# Side-chain substitutions in a minibinder for an ester cyclase

The target was an ester cyclase from a Coxiellaceae bacterium.

Target sequence: MDNNKSRFMQFAHEFWGQQDVSVIGRYVQPDCVIHTPLTMAYGSMTLQEIAEKWFQAFPDLLLFFRDTIAEDDRVVCRWRAKGTHLGSFFETHPTHKEISFVGVTICHFKQGMISEYWSLIDIHTMLKQLGDCRSLSEVVD

Starting binder sequence: GSIYETVKNVYAILYVKDEDDEDGEPKRYDVFLTPRIYEEDEDDEDGEKKSIPLFSAFVFGDDDDDEVDDKVVEAIRKLAKEILEEVLE

Structure prediction before any mutation:
């Protein structure tokens, strides 16, 4: 049995599902490399800061974990998230709109700890649901 | 706004039948609910804060049926509402 898969699921349950950022040091290396669609960053504290922005914006976040596959030092998870935009998200004031979007997370493990965190998120779908597509009222087309 | 955790985590198992069911079994979902109180910080000139009962959840279940997800969400919302009404009253 692959211990990395089990540790990933425990991390996801506690950190993302229970929104308990205090557990991060139990699962994530302090110098973890983080890759998102918008940035590349370093450190487990940066991952915590990113998560806190999501939790502030969507305090009722529902996470559906789908395919979770582990091989060697990697765990890949396909997921869906649902929530209500109740808090500020970056510079966007709350819209009270519901969102539903999908993504894939890939984690690399070293010595039972996450050392790299890759996240691909369908941001276009999410932003459209939040109404950032008003500029898409393109009369040109 | 502020988030408070005012109730204990709740674990539930849901069985949901797929409407596109060929001969499939009901899908099982393990749901871990965290009821929360969200305090809004409005720009209202009165300065009143409103508390909104809500929940977050982690769902682990059968793969591959996004349509079933809507039924799971409704079941979770109903369960969470019942739990929050009992605790907050």
């Amino acid at each position: 049995m692959d211990n990395n898969k089990s540790r990933f699921m425990q991390f996801a349950h506690e950190f993302w599902g229970q929104q308990d950022v205090s557990v991060i040091g139990r699962y994530v290396q302090p110098d973890c490399v983080i890759h998102t669609p918008l940035t590349m960053a370093y450190g487990s504290m940066t991952l915590q800061e990113i998560a806190e922005k999501w939790f502030q914006a969507f305090p009722d976040l529902l996470l559906f974990f789908r395919d979770t596959i582990a091989e060697d030092d990697r765990v890949v998870c396909r997921w869906r998230a649902k929530g209500t935009h109740l808090g500020s998200f970056f510079e966007t004031h709350p819209t009270h709109k519901e969102i539903s979007f999908v993504g894939v997370t890939i984690c690399h493990f070293k010595q039972g700890m996450i050392s790299e965190y890759w996240s691909l998120i369908d941001i276009h779908t999410m932003l459209k649901q939040l109404g950032d597509c008003r500029s898409l009222s393109e009369v040109v087309d | 706004g502020s988030i408070y955790e005012t109730v204990k985590n709740v674990y539930a198992i849901l069985y949901v039948k797929d409407e596109d069911d060929e001969d499939g079994e009901p899908k099982r979902y393990d749901v871990f609910l965290t009821p929360r109180i969200y305090e809004e910080d409005e720009d209202d000139e009165d300065g009143e804060k409103k508390s909104i009962p809500l929940f977050s959840a982690f769902v682990f279940g059968d793969d591959d049926d996004d349509e079933v997800d809507d039924k799971v969400v409704e079941a979770i919302r109903k369960l969470a509402k019942e739990i929050l009404e009992e605790v907050l009253e």

Every structure and binding outcome described here was predicted by computation, not measured.

## 1. E40H+F55Q+V59Y

The E40H+F55Q+V59Y candidate was predicted to associate with the target less readily than the parent sequence, here the starting design, which was kept. Binder Val59 had formed backbone hydrogen bonds with target Leu63 and Phe65 while resting against Phe64. Binder Phe55 had touched target Leu62, and Glu40 had no steady partner. The candidate could not be placed reliably, so disruption of the strand pairing was only a possible explanation.

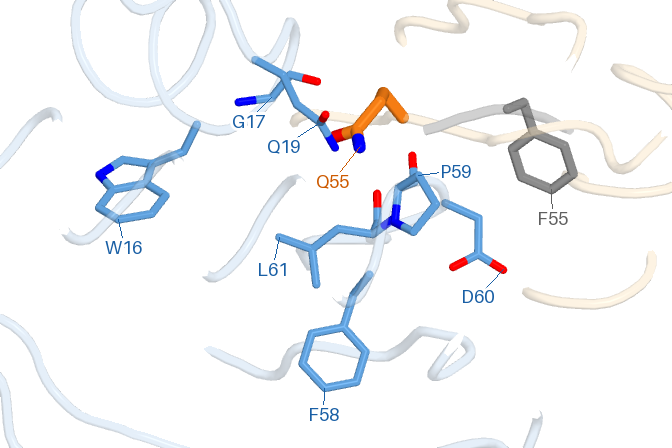
F55Q overlaid on the earlier pose near target Trp16, Gln19 and Pro59, with the old side chain gray, the new one orange and target residues blue. Throughout, dashed lines are the polar contacts of just the one model drawn; the discussion ignores those that don't recur across predictions.

## 2. Y38E+F55I+V73Y

The binder bearing Y38E+F55I+V73Y underperformed the parent sequence in the predictions and was dropped. Binder Tyr38 had lain against target Pro59 and Leu86, Phe55 against Leu62, and Val73 against Leu62, Phe64 and Lys82. Three largely nonpolar contacts were thus altered together, and with no dependable model of the complex, none could be singled out.

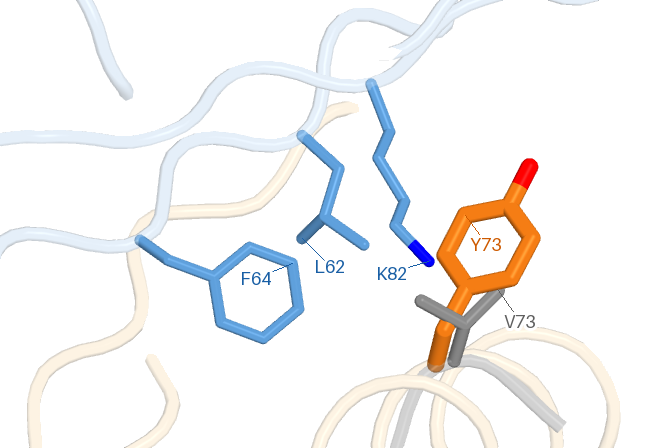
V73Y beside target Leu62, Phe64 and Lys82.

## 3. F32Y+D63E+V72T

According to the model, F32Y+D63E+V72T likely had no effect on binding, and the parent sequence stayed. Binder Tyr32 preserved the aromatic contact with target His13, and the longer Glu63 lay against target Arg66. The more polar Thr72 lost target Phe64, which binder Val68 picked up. New hydrogen bonds elsewhere may have offset lost salt bridges to target arginines.

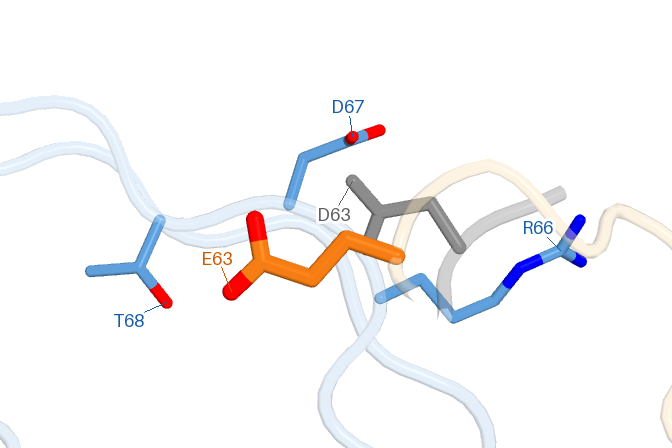
D63E with target Arg66, Asp67 and Thr68.

## 4. F32N+A57L+F58Y

The computed outcome of F32N+A57L+F58Y was a loss of target engagement, and the candidate was discarded. Binder Ala57 had paired with the backbone of target Leu61 and Leu63, Phe58 had nestled among target Ala12, His13, Gly17 and Phe65, and Phe32 had also met His13. Added bulk on the pairing strand may have fitted poorly, but no trustworthy pose emerged to show it.

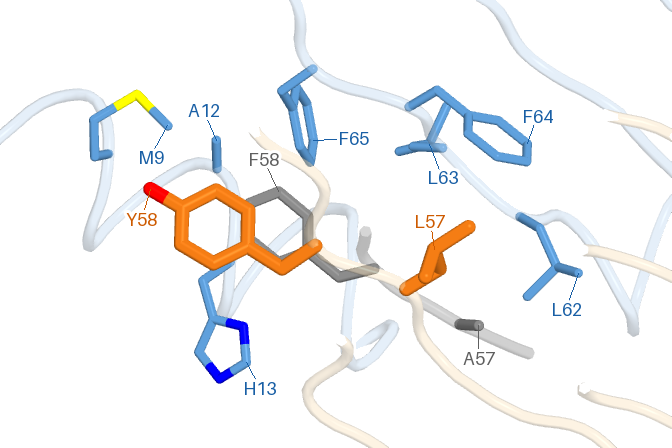
F58Y and A57L amid target Ala12, His13, Leu62 and Phe65.

## 5. V59I

The V59I candidate was predicted to associate more readily than the parent sequence and replaced it. On the binder's third strand, Ile59 kept the backbone hydrogen bonds to target Leu63 and Phe65 and reached Leu62 as well as Phe64. Isoleucine adds a carbon while retaining the β-branching that suits strands, which plausibly improved the fit to this nonpolar patch. Elsewhere, binder Thr34 met target Gln18 and Arg36 hydrogen-bonded to target Gln19, although binder Phe55 and Ile76 left Leu62.

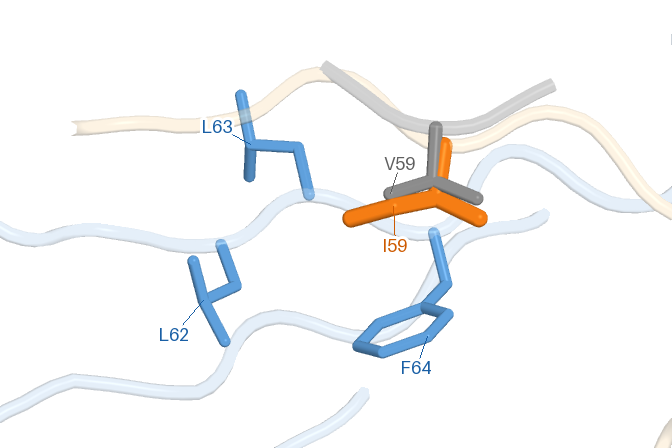
V59I against target Leu62, Leu63 and Phe64.

## 6. D62K

The binder bearing D62K performed like the parent sequence in the model and was not adopted. Asp62, in a binder loop, had no steady target contact, and lysine only grazed target Arg66 and Asp67. The position was apparently too peripheral for charge reversal to matter.

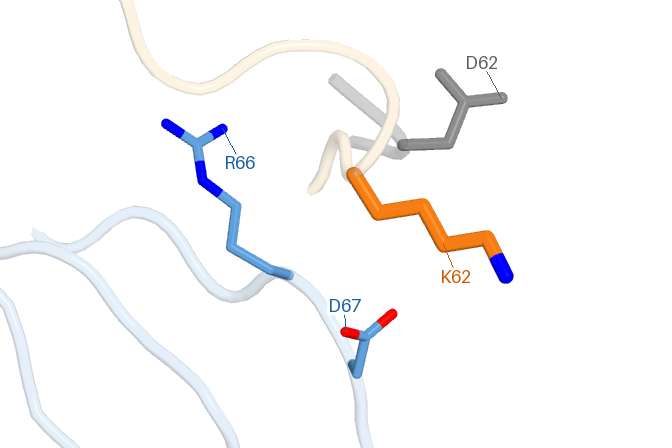
D62K near target Arg66 and Asp67.

## 7. I59M

The model indicated that I59M likely diminished binding, so isoleucine was retained. Binder Met59 kept the backbone pairing and the contact with target Phe64 but did not reach Leu62, and binder Val72 lost Phe64. Hydrophobicity alone seemed insufficient: a flexible, unbranched chain probably organized this patch less well.

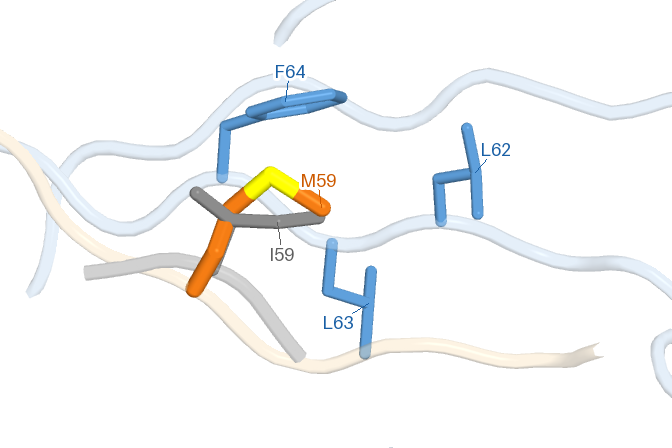
I59M beside target Leu62, Leu63 and Phe64.

## 8. Y38A+D63S+D69E

Y38A+D63S+D69E brought a predicted improvement in target engagement and became the parent sequence. On the binder's second helix, Glu69 maintained aspartate's contact with target Phe64 and its salt bridges to Arg66 and Arg80. Binder Ala38 kept target Pro59 but gave up Leu86, and Ser63 lost a backbone hydrogen bond to target Arg66.

Binder Tyr29, Ala57 and Ile59 gained contacts with target Phe64, Leu62 and Leu63, respectively. Closer seating on that strand may have outweighed salt bridges lost elsewhere, though no single substitution could be credited.

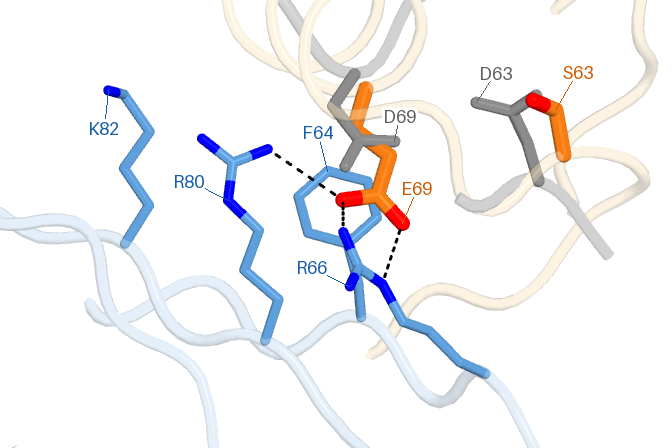
D69E and D63S with target Phe64, Arg66, Arg80 and Lys82.

## 9. D43A

The D43A candidate was expected to associate as readily as the parent sequence, which was kept. Neither aspartate nor alanine at this binder loop position made steady contact with the target, consistent with a dispensable charge.

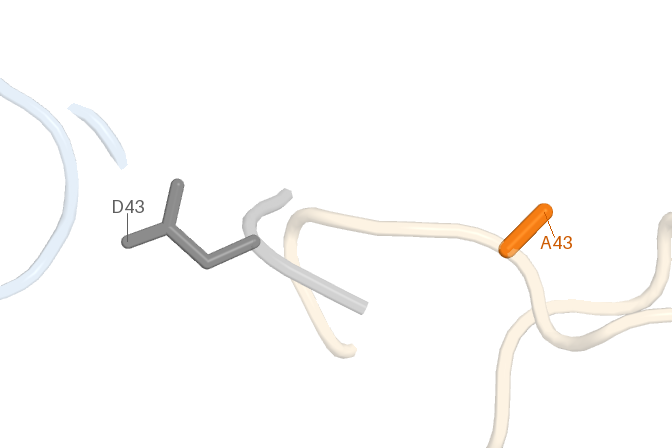
D43A, with the old binder laid onto the new pose and no target residue close enough to draw.

## 10. S2Y+Y11R+F60Q

The binder bearing S2Y+Y11R+F60Q was computed to outperform the parent sequence and was carried forward. Binder positions 2 and 11, in the first helix and first strand, had no steady target contact before or after. Binder Phe60 had only brushed target Phe65, and Gln60 lightly touched Met9 and Phe65. These contacts did not explain the gain.

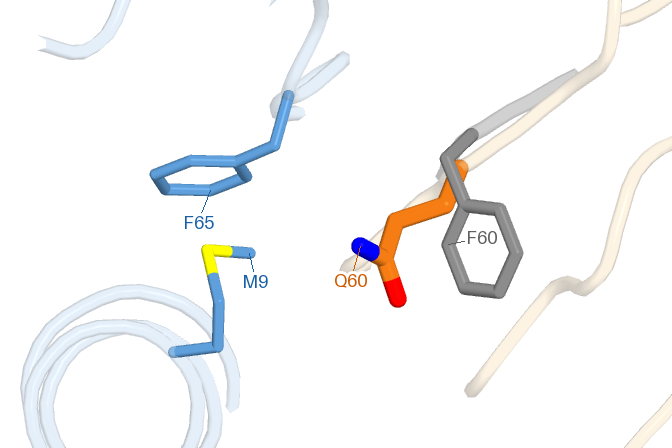
F60Q near target Met9 and Phe65.

## 11. N9Y+A38L+I59F

Judging from the model, N9Y+A38L+I59F likely weakened binding, and it was set aside. Binder Tyr9 settled against target His13 and Gln18, and Leu38 exchanged target Pro59 for Leu86. Binder Phe59 kept the strand pairing and covered target Leu62, Leu63 and Phe64, but Val72 lost its contact with Phe64, as it had with Met59. The ring may have crowded the binder helix, although the accompanying substitutions left this uncertain.

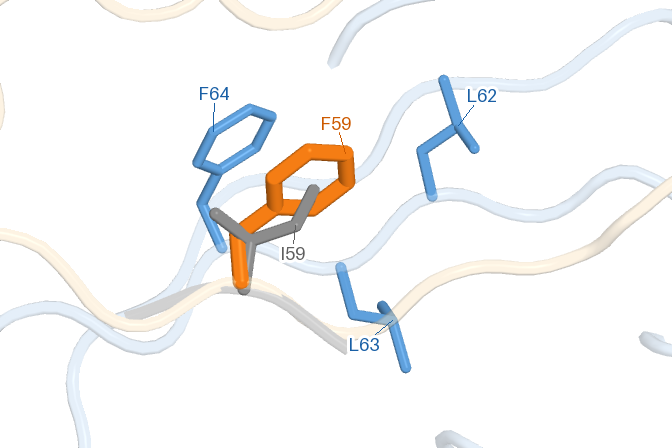
I59F against target Leu62, Leu63 and Phe64.

## 12. Y4S+T6I+R36L

For Y4S+T6I+R36L, the modelled result was a loss of engagement, and the parent sequence stood. Binder positions 4 and 6 had no steady target partners in either form. On the second strand, Arg36 had lain along target Gln19 and hydrogen-bonded to it, whereas Leu36 merely skimmed Gln19 and Pro59. Leucine's side chain cannot donate that bond, a plausible cause that was not tested alone.

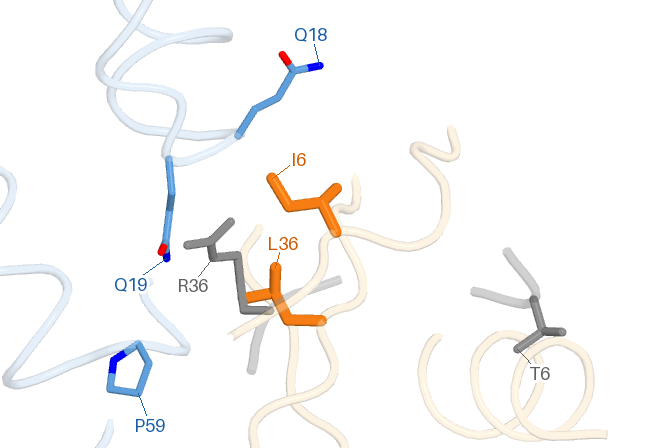
R36L and T6I with target Gln18, Gln19 and Pro59.

## 13. D41M+E69F+V73D

The D41M+E69F+V73D candidate was predicted to associate far less readily than the parent sequence and was rejected. Binder Phe69 touched target Leu62, Phe64, Arg80 and Lys82 but could not replace glutamate's salt bridges. Binder Asp73 formed a salt bridge with target Lys82 while giving up valine's packing on Leu62 and Phe64, and Met41 lost target Pro94. Exchanging the helix's acidic and nonpolar positions probably mismatched both with the surface opposite.

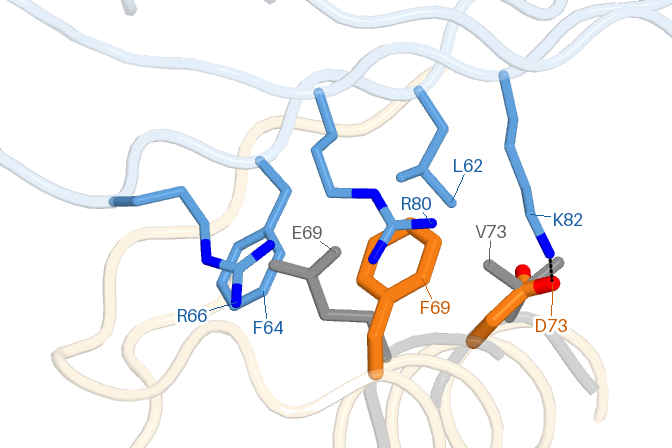
E69F and V73D facing target Leu62, Phe64, Arg66, Arg80 and Lys82.

## 14. T34H+F58D+Q60F

The binder bearing T34H+F58D+Q60F fell far short of the parent sequence in the predictions and was dropped. No reliable bound arrangement was found. Binder Thr34 had touched target Gln18, Gln60 had been marginal, and Phe58 had spanned target Met9, Ala12, His13, Gly17 and Phe65. Because earlier parents accommodated Phe60 and burying a carboxylate is costly, F58D was the likeliest cause, though it was not isolated.

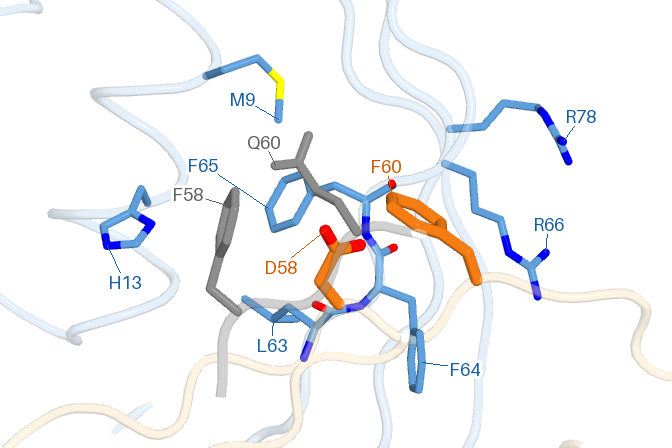
F58D and Q60F overlaid on the earlier pose near target Met9, His13 and Phe65.

## 15. E40M

By the model's account, E40M likely left binding unchanged, and it was not retained. Glu40, in a binder loop, had no steady partner, whereas methionine reached target Leu86. A nonpolar contact between two loops may have been too exposed or mobile to contribute much.

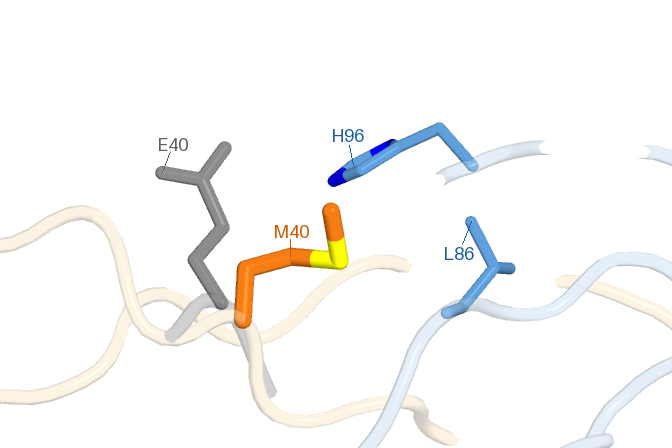
E40M near target Leu86 and His96.

## 16. G61V

The predicted outcome of G61V was a large loss of engagement, and glycine was kept. At the end of the binder's third strand, Gly61 had no steady target contact, while Val61 added a backbone hydrogen bond with target Phe65 and touched Arg66. Elsewhere, however, binder Tyr29 lost target Phe64, Ala38 lost Pro59, and Arg36 moved its hydrogen bond from Gln19 to the backbone of Gln18. Glycine's small size or backbone freedom may have let the whole binder seat more favorably.

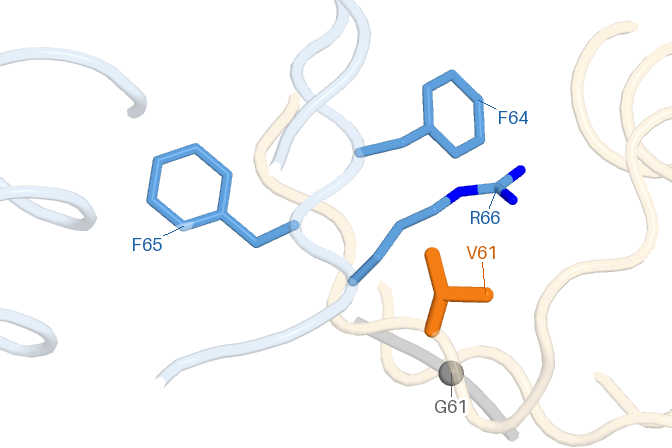
G61V beside target Phe64, Phe65 and Arg66.

## The resulting design

Candidate 10 was the best overall, carrying S2Y+Y11R+Y38A+V59I+F60Q+D63S+D69E. It was predicted to bind far better than the starting design, with a confidently modelled interface.

Final binder sequence: GYIYETVKNVRAILYVKDEDDEDGEPKRYDVFLTPRIAEEDEDDEDGEKKSIPLFSAFIQGDSDDDEVEDKVVEAIRKLAKEILEEVLE

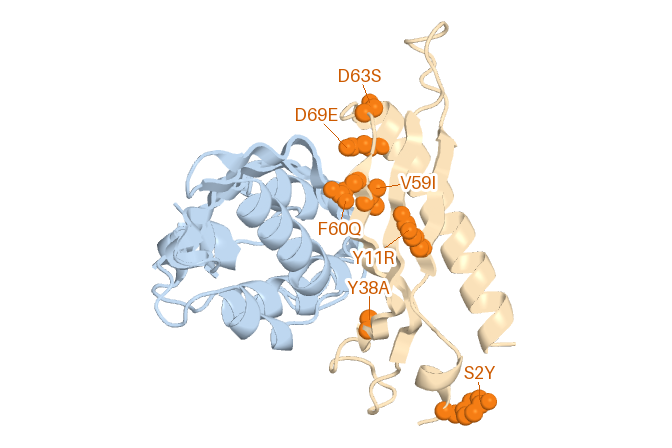
The whole final complex, with the target pale blue, the binder pale orange and side chains that differ from the start as orange spheres.

## What the predictions favored

The predictions favored a binder strand paired through positions 57 and 59 with the backbone of target Leu61, Leu63 and Phe65. It carried a small Ala57, an aromatic Phe58 against the target helix, and a β-branched residue at 59, preferably isoleucine, with glycine at 61.

Around that strand, binder Tyr29, Val72 and Val73 supplied nonpolar cover for target Phe64, and Arg36 offered a hydrogen bond to target Gln19. Acidic side chains at binder positions 64, 66, 69 and 70 matched the target's basic Arg66, Arg78, Arg80 and Lys82, while binder Arg77 paired with target Glu98. Single changes at binder loop positions 40, 43 and 62 made little predicted difference.

The clearest things to avoid in the binder were methionine at 59 and valine at 61, each tested alone. Combined substitutions also argued, less directly, against aromatic rings at 59, aspartate at 58, leucine at 36, and exchanging the acidic and nonpolar roles of 69 and 73.